# Mutating a minibinder against a Streptomyces DUF1876 protein

The target was a DUF1876 domain-containing protein from Streptomyces, or possibly one domain of it.

Target sequence: MPHTEEWKVRLYLFEEEDRTKARVVLDTGTKQLTGHGAAHRNPVDPDVPEIGDELAAGRALYDLGRQLVEVADRDLERMNSPENGRRAGPSSDRTVPTPEHMRRG

Starting binder: GPREAVLAEAEEKYRYIAGAEKPSEAPRMLFNFFDVIEALREHGLEEISEDVDAMKVYDLFEEAKKGDQKAFEAFKKELVKVFEDLIAKLQ

Computed backbone of the complex, before any changes:
């Protein structure tokens, strides 16, 4: 049966005179990550502050995404450790070449 | 070095947090917290903050930003405790 899982994301913006700071928090219920970003306030048109907000928020989201992938890579490495005894996935291709870095390490 | 630089930033941000008296100051207090957490990460000192209950900080902020003085005092109290612990570990 398919499942859904909700992760909560909170994005905070702090607008100062010369920059916007963004912080995005991801809460998965078991893990918490914070992405950060910043941008100068729009120096061409200071009356359009949402450009700085958009850049700062986008950078914070990108930073969060990078961290989340890194966490997934570390979790995968732990699951594929010989000490954990996990099989390769249920893929129909069972003749997977051994990656050099994984077998030696 | 990097540890002393983060300590100096944490002490500066702590002085603002400890002196804050009004809910309208809560956003800057929260971003002072974010700045120190970021500085720790950027300098490879994440273990200094591994015991911080960041969810409690965020939940208290959400109540403090509504403008209630009691909620603000709870948020401030938690942040003061957090910063005193971080500063002690950085020394």
């Amino acid at each position: 049966m398919p499942h859904t899982e909700e992760w909560k994301v909170r994005l905070y913006l702090f607008e100062e005179e010369d920059r916007t700071k963004a912080r995005v928090v991801l809460d998965t219920g078991t893990k918490q990550l914070t992405g950060h970003g910043a941008a100068h306030r729009n120096p061409v048109d200071p009356d359009v502050p949402e450009i700085g907000d958009e850049l700062a928020a986008g950078r914070a989201l990108y930073d969060l995404g990078r961290q989340l992938v890194e966490v997934a890579d570390r979790d995968l490495e732990r699951m594929n450790s010989p000490e954990n005894g996990r099989r390769a996935g249920p893929s129909s291709d069972r003749t997977v070449p051994t990656p050099e870095h994984m077998r030696r390490g | 070095g990097p540890r002393e630089a983060v300590l100096a930033e944490a002490e500066e941000k702590y002085r603002y947090i400890a002196g804050a008296e009004k809910p309208s100051e809560a956003p800057r207090m929260l971003f002072n917290f974010f700045d120190v957490i970021e500085a720790l990460r950027e300098h490879g000192l994440e273990e200094i903050s591994e015991d911080v209950d960041a969810m409690k900080v965020y939940d208290l902020f959400e109540e403090a930003k509504k403008g209630d003085q009691k909620a603000f005092e709870a948020f401030k109290k938690e942040l003061v405790k957090v910063f005193e612990d971080l500063i002690a570990k950085l020394q």

All structures and binding changes here were computed, not measured, and each outcome reflects how a structure prediction judged that variant's interface.

## Step 1: L30R and E38N

The predicted effect of L30R with E38N was strongly negative. Both positions lay on binder helix 2, where Leu30 had rested against the target's Tyr12 and Glu38 had hydrogen-bonded to its His36. The variant could not be placed reliably, so its contacts were unknown. Putting a charge into a hydrophobic contact was one plausible problem. The starting design was kept.

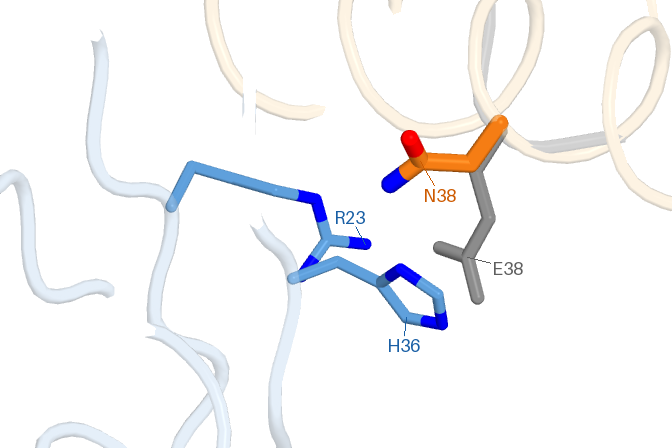
E38N near target Arg23 and His36, with the variant laid onto the earlier pose, the old side chain gray, the new one orange and target residues blue. Dashes in these pictures mark polar contacts in a single prediction; some don't hold up in repeat predictions, and the text doesn't count them.

## Step 2: E38N and R41S

Pairing E38N with R41S had a negative predicted effect, and neither was retained. Binder Asn38 still touched target His36 but made no hydrogen bond. A turn along helix 2, Arg41 had hydrogen-bonded to the target's Thr34 backbone, His36 and Gln67, and formed a salt bridge with its Asp63. Ser41 held no lasting contact, probably because it was too short to span the gap.

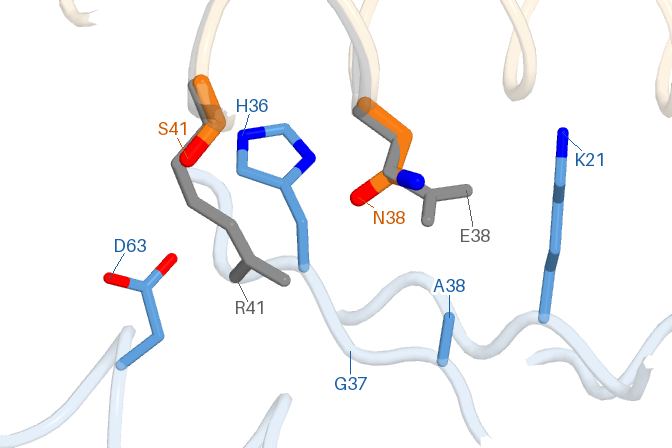
R41S and E38N near target Lys21, His36 and Asp63, with the old binder laid onto the new pose.

## Step 3: F34W and E42R

For F34W with E42R, the prediction was negative, leaving the starting design in place. Phe34 on binder helix 2 had nestled among the target's Tyr12, Arg23, Val25 and Thr34. Tryptophan gained target Phe14 but lost Val25 and Thr34, while binder Leu30 came away from Tyr12. The larger ring may have fitted this patch poorly. Binder position 42 had no stable contact before or after.

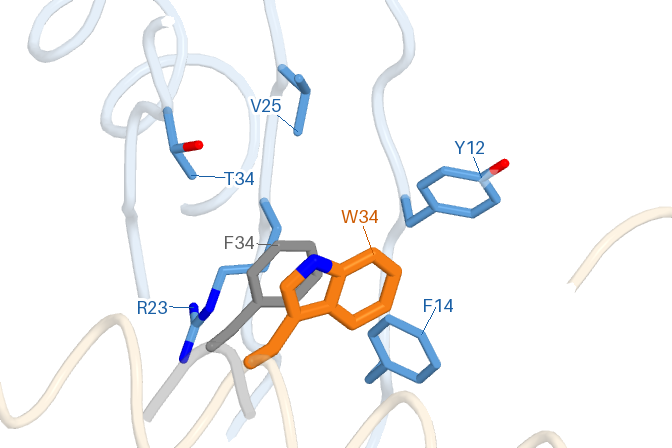
F34W among target Tyr12, Phe14, Arg23, Val25 and Thr34.

## Step 4: R28D and F34R

R28D and F34R together had a large negative predicted effect and were discarded. Binder Arg28 had leaned on target Phe14, and binder Phe34 had covered the patch around target Tyr12 and Val25. No trustworthy binding arrangement emerged for the variant. An arginine at 34 would plausibly sacrifice hydrophobic packing while bringing a positive charge close to the target's Arg23.

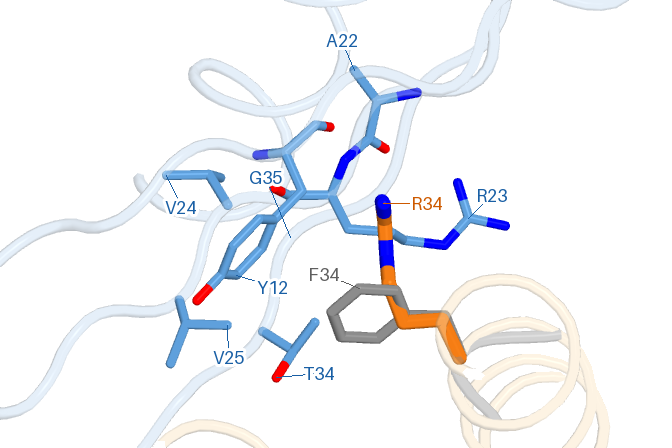
F34R near target Tyr12, Arg23, Val25 and Thr34, with the variant laid onto the earlier pose.

## Step 5: F34E and Y58M

The combination of F34E and Y58M came out negative in the prediction, so the starting design stayed. It removed the binder's Phe34 ring along with that of Tyr58, on helix 4, which had lain against target Arg10 and Val25. The new pose was too uncertain to interpret, making lost nonpolar packing only a possible explanation.

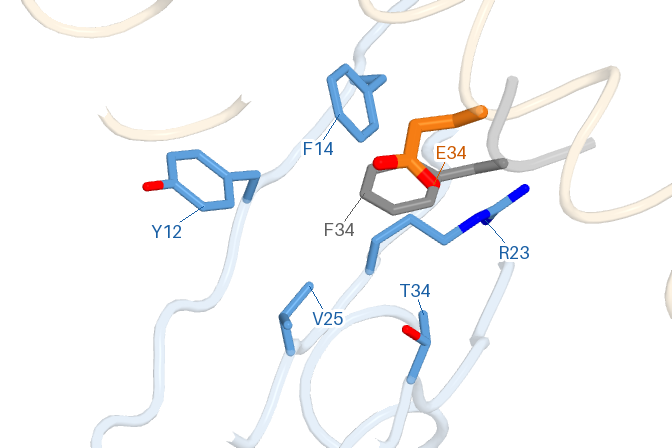
F34E beside target Tyr12, Phe14, Arg23, Val25 and Thr34.

## Step 6: R41Q and A54Q

With R41Q and A54Q, the predicted effect was positive, and this variant became the best design so far. Binder Gln41 kept the hydrogen bonds to the target's Thr34 backbone and His36. It gave up the links to target Asp63 and Gln67, but also removed a positive charge from beside target Arg66.

On helix 4, Ala54 had only grazed target Gln32, whereas Gln54 packed against it and made a backbone hydrogen bond. Binder Val52 gained a backbone bond to Gln32 too. Reduced repulsion, closer contact with Gln32, or both could explain the gain.

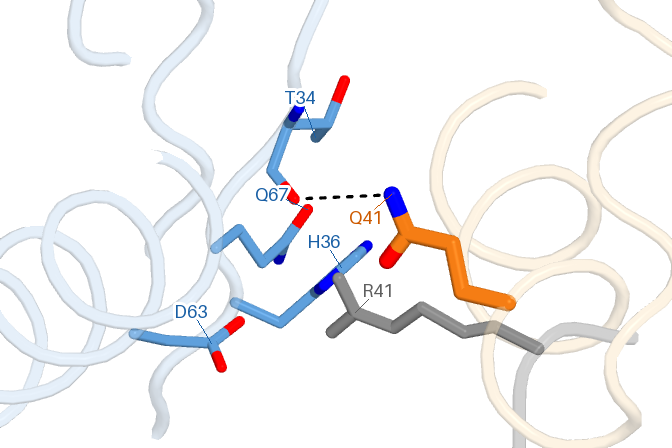
R41Q with target Thr34, His36, Asp63 and Gln67.

## Step 7: E9L and Y58V

Adding E9L and Y58V gave a positive predicted effect, and both were carried forward. Position 9, on binder helix 1, had no steady contact in either form. At 58, tyrosine had touched target Arg10 and Val25, while valine touched Arg10 and Tyr12.

Nearby, binder Met55 gained packing against target Arg10, as did binder Glu62 against target Tyr12. Binder Asp53 replaced Val52 as a hydrogen-bond partner of target Gln32. The compact valine may have let helix 4 settle better, though its contribution was not isolated.

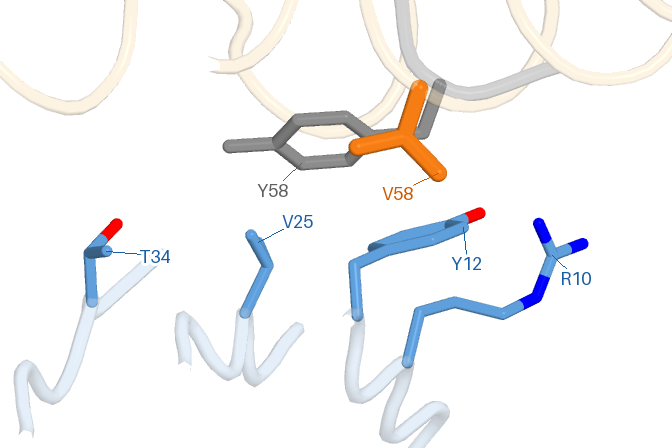
Y58V with target Arg10, Tyr12, Val25 and Thr34.

## Step 8: F31I and Q41R

F31I plus the reversion Q41R was predicted to have a negative effect, so the step 7 design stood. Phe31 on binder helix 2 had spread across the target's Tyr12, Leu13, Phe14, Lys21 and Arg23, but isoleucine reached only Phe14. Binder Phe34 also shifted from target Tyr12 to Phe14. Arg41 regained its salt bridge to target Asp63, but sat near Arg66 again and lacked the bond to the Thr34 backbone. Either mutation could have been responsible.

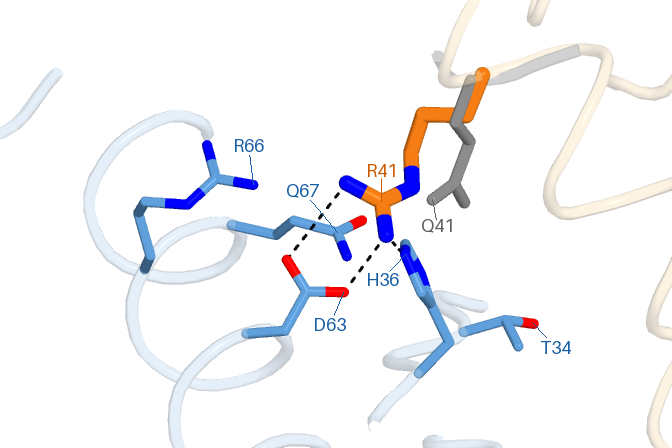
Q41R near target Thr34, His36, Asp63, Arg66 and Gln67.

## Step 9: Q41H, M55W, V58Q and E62D

A strongly negative predicted effect followed from Q41H, M55W, V58Q and E62D, and the set was dropped. Binder His41 lost glutamine's hydrogen bonds to target Thr34 and His36. Trp55 lay broadly across the target's strands but lacked Met55's backbone bond to target Gln32.

Binder Gln58 kept valine's partners and added target Val25, though a polar amide may have been costly to bury there. Binder Asp62 preserved the salt bridge to target Arg10 and the hydrogen bond to Tyr12. Touching more residues at 55 and 58 did not guarantee a better prediction.

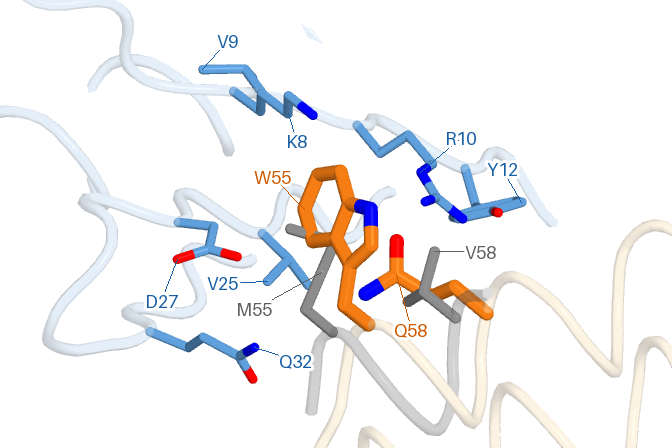
M55W and V58Q with target Lys8, Arg10, Tyr12, Val25, Asp27 and Gln32.

## Step 10: F31D and F34Y

The predicted effect of F31D with F34Y was about neutral, and the best design so far was unchanged. Binder Asp31 kept contact with target Phe14 and exchanged the ring's other packing for salt bridges to target Lys21 and Arg23, although it approached the like-charged Glu16. Binder Tyr34 held on to target Arg23 and Thr34 but lost Tyr12 and Val25. The new charge pairs may have offset the lost packing.

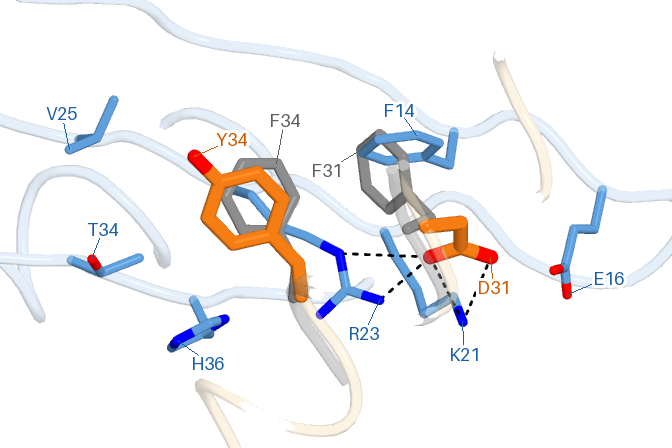
F31D and F34Y with target Phe14, Glu16, Lys21, Arg23, Val25 and Thr34.

## Step 11: F31E, E38V, D59N and E62D

Together, F31E, E38V, D59N and E62D had a positive predicted effect, giving a new best design so far. Binder Glu31 covered less of the target than phenylalanine had, but lay against its Phe14 and Lys21 and formed a salt bridge with the lysine, despite nearby Glu16. Binder Leu30 and Phe34 now reached Phe14 as Arg28 left it. Val38 traded glutamate's salt bridge with target Arg23 for packing against that residue, and still touched His36.

On helix 4, Asn59 made a hydrogen bond to target Arg10 in place of a salt bridge, while Asp62 kept the polar links to target Arg10 and Tyr12. Glutamate may have suited position 31 because its methylene groups can pack while its tip pairs with lysine, but the gain belonged to the whole set.

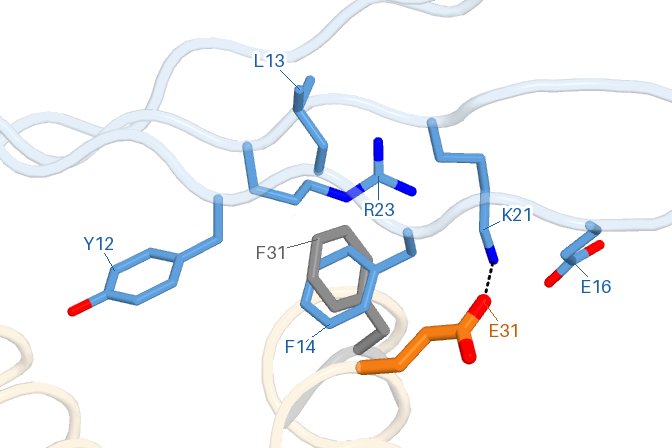
F31E among target Tyr12, Leu13, Phe14, Glu16, Lys21 and Arg23.

## Step 12: E31F and Q41R

Restoring two original residues, through E31F and Q41R, was negative in the prediction, and neither was kept. Binder Phe31 recovered its broad packing but lost the salt bridge to target Lys21. Arg41 added bonds to target His36, Asp63 and Gln67. The cost may have fallen partly on their neighbours, since binder Leu30 and Phe34 lost target Phe14, and binder Ile37 lost target Thr34.

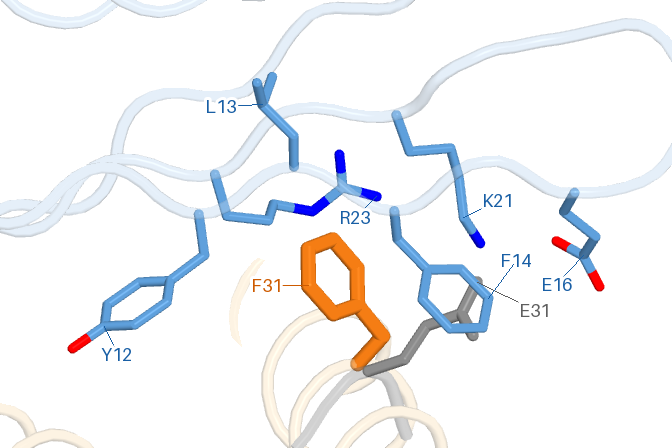
E31F with target Tyr12, Phe14, Glu16, Lys21 and Arg23.

## Step 13: E31N, F34M, E42M and F61I

E31N, F34M, E42M and F61I produced a negative predicted effect, so the step 11 design remained. Binder Asn31 hydrogen-bonded to target Glu16 and Lys21 but could not form a salt bridge. Met34 retained only target Arg23 and Val25 from phenylalanine's patch, while Met42 gained firmer contact with target His36.

On helix 4, Ile61 merely brushed target Tyr12, where Phe61 had packed, and Asp62 lost its hydrogen bond to the same tyrosine. Loosening the hold on Tyr12 from both helices was a plausible cause.

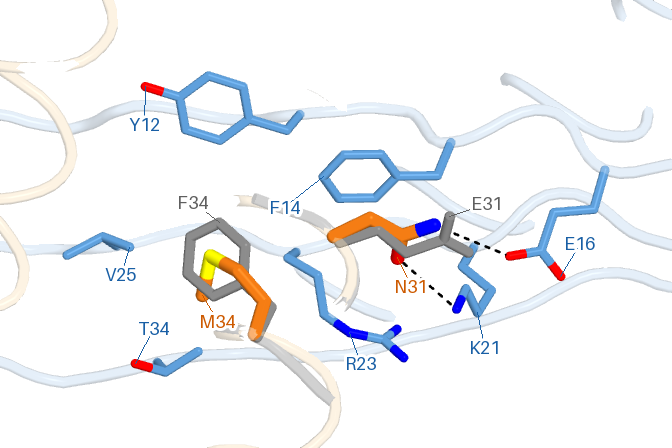
F34M and E31N with target Tyr12, Phe14, Glu16, Lys21, Arg23 and Val25.

## Step 14: E31F and D62E

For E31F with D62E, the predicted effect was negative, and the pair was set aside. Binder Phe31 again replaced the salt bridge to target Lys21 with wider packing, and binder Leu30 and Phe34 again lost target Phe14. Glu62 packed against and hydrogen-bonded to target Tyr12 but lacked aspartate's salt bridge to Arg10. The resemblance to step 12 suggested that glutamate suited position 31 better in this background, although neither step changed it alone.

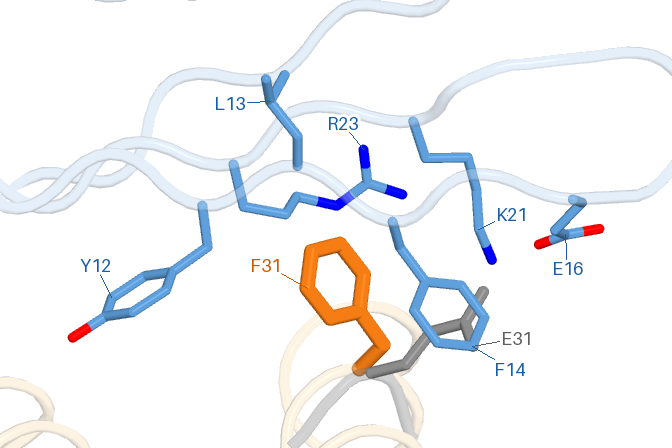
E31F beside target Tyr12, Leu13, Phe14, Lys21 and Arg23.

## Step 15: P27Q, Q54V, F61A and D62N

The prediction for P27Q, Q54V, F61A and D62N was negative, and none was adopted. Gln27 on helix 2 made fuller contact with target Phe14 than proline had, but helix 4 gave up several interactions. Val54 could not reproduce glutamine's hydrogen bond to target Thr34, and Ala61 no longer reached target Tyr12. Uncharged Asn62 still bonded to that tyrosine but lost the salt bridge to target Arg10. These losses probably outweighed the added contact.

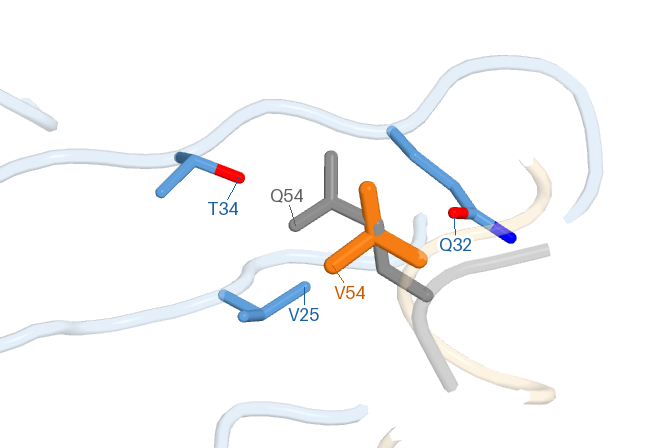
Q54V with target Val25, Gln32 and Thr34.

## Step 16: V38S and V58N

Replacing two valines, through V38S and V58N, had a strongly negative predicted effect, so both valines stayed. Binder Ser38 only skimmed target Arg23 and His36, against which Val38 had packed. Asn58 still touched target Arg10 and Tyr12, so its contacts did not explain the drop. Burying polar groups without new hydrogen bonds to repay the loss of water may have contributed.

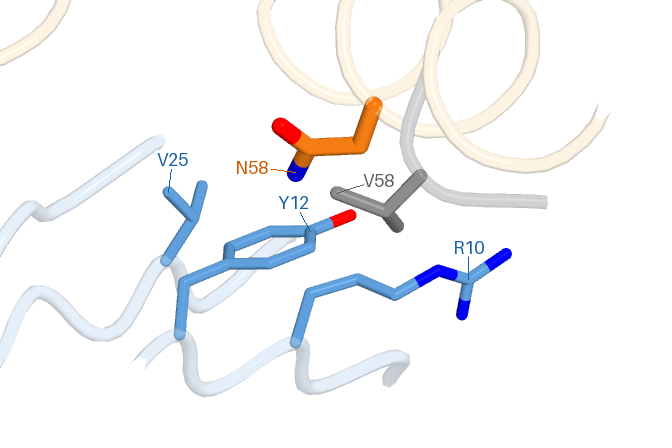
V58N with target Arg10, Tyr12 and Val25.

## Step 17: V38N and M55K

V38N with M55K was strongly negative in the prediction and went no further. Binder Asn38 gained a hydrogen bond to target His36 but lost contact with Arg23. Met55 had stretched across the target's Lys8, Arg10, Val25 and Asp27, whereas lysine kept only the backbone bond to target Gln32. Repulsion from Lys8 and Arg10 plausibly drove the new positive side chain off this patch.

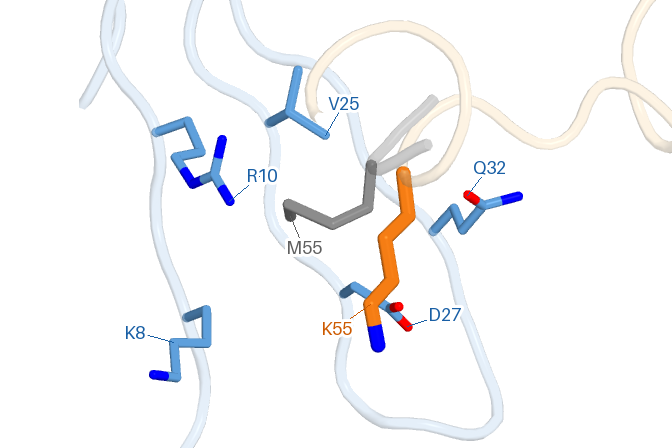
M55K near target Lys8, Arg10, Val25, Asp27 and Gln32.

## Step 18: F34A, D35A, N59G and F61L

The mutations F34A, D35A, N59G and F61L had a large negative predicted effect and were not kept. Binder Ala34 lost target Tyr12, Val25 and Thr34, and Ala35 gave up aspartate's salt bridges to target Lys21 and Arg23. On helix 4, Gly59 lost the hydrogen bond to target Arg10, and Leu61 lost the packing against target Tyr12. With polar and nonpolar contacts stripped from both helices, no single mutation could be blamed.

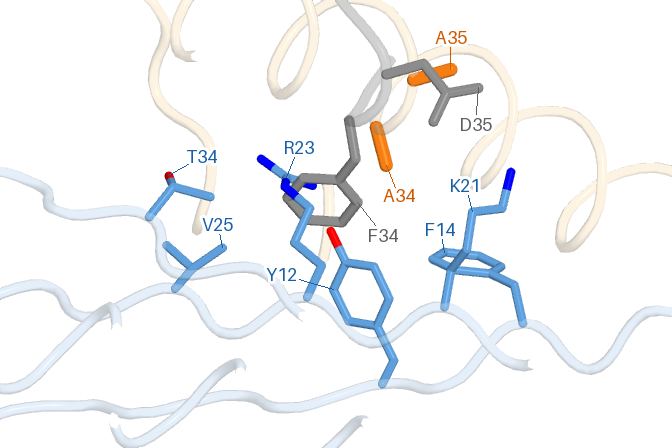
F34A and D35A with target Tyr12, Phe14, Lys21, Arg23, Val25 and Thr34.

## Step 19: Q41H and Q54E

Combining Q41H with Q54E gave a negative predicted effect, leaving the best design so far unchanged. Binder Glu54 reproduced glutamine's contacts with target Val25, Gln32 and Thr34. His41, however, lost the hydrogen bond to the target's Thr34 backbone, as it had in step 9. Its rigid ring may have been unable to match glutamine's reach, although a cost from the new charge at 54 could not be excluded.

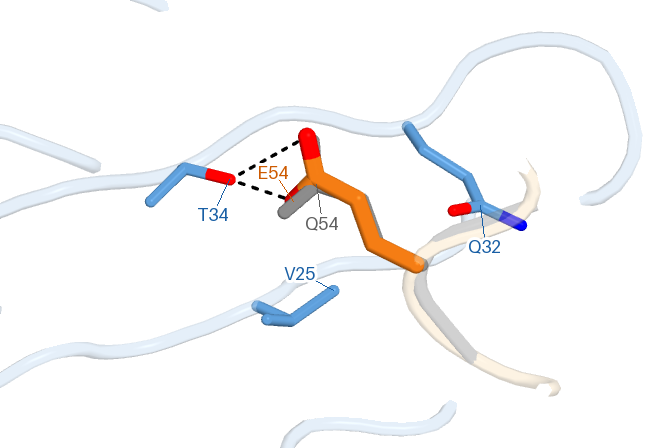
Q54E with target Val25, Gln32 and Thr34.

## The final design and what the predictions favored

The best design overall came from step 11 and carried E9L, F31E, E38V, R41Q, A54Q, Y58V, D59N and E62D. Relative to the start, their combined predicted effect was strongly positive, and the interface was modelled with confidence.

Final binder: GPREAVLALAEEKYRYIAGAEKPSEAPRMLENFFDVIVALQEHGLEEISEDVDQMKVVNLFDEAKKGDQKAFEAFKKELVKVFEDLIAKLQ

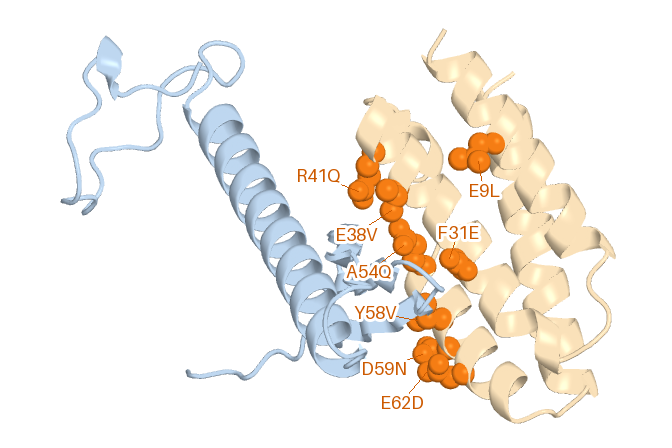
The whole final complex, with the target pale blue, the binder pale orange and side chains that differ from the start shown as orange spheres.

The predictions favored a binder that laid helices 2 and 4 across the target's strands, combining nonpolar packing with acidic partners for the target's basic residues. Because mutations always came in groups, the preferences at individual positions were inferred.

On binder helix 2, they favored Leu30 and Phe34 over target Tyr12 and Phe14, with acidic Glu31 and Asp35 facing the target's Lys21 and Arg23 patch. Position 38 did best as a compact hydrophobic valine, and position 41 as a glutamine able to reach the target's Thr34 backbone.

On binder helix 4, they favored Gln54 bonding to target Gln32 and Thr34, an uncharged, flexible Met55 beside target Lys8 and Arg10, and nonpolar Val58 and Phe61 against target Tyr12. Binder Asn59 and Asp62 supplied polar partners for Arg10, with the aspartate also bonding to Tyr12.

The predictions disfavored variants with charged, tiny or oversized residues at binder position 34, serine or asparagine at 38, histidine or serine at 41, lysine or tryptophan at 55, amides at 58, or no aromatic ring at 61. Even a side chain that touched more of the target could belong to a poorer design, particularly when a salt bridge or its neighbours' packing was lost.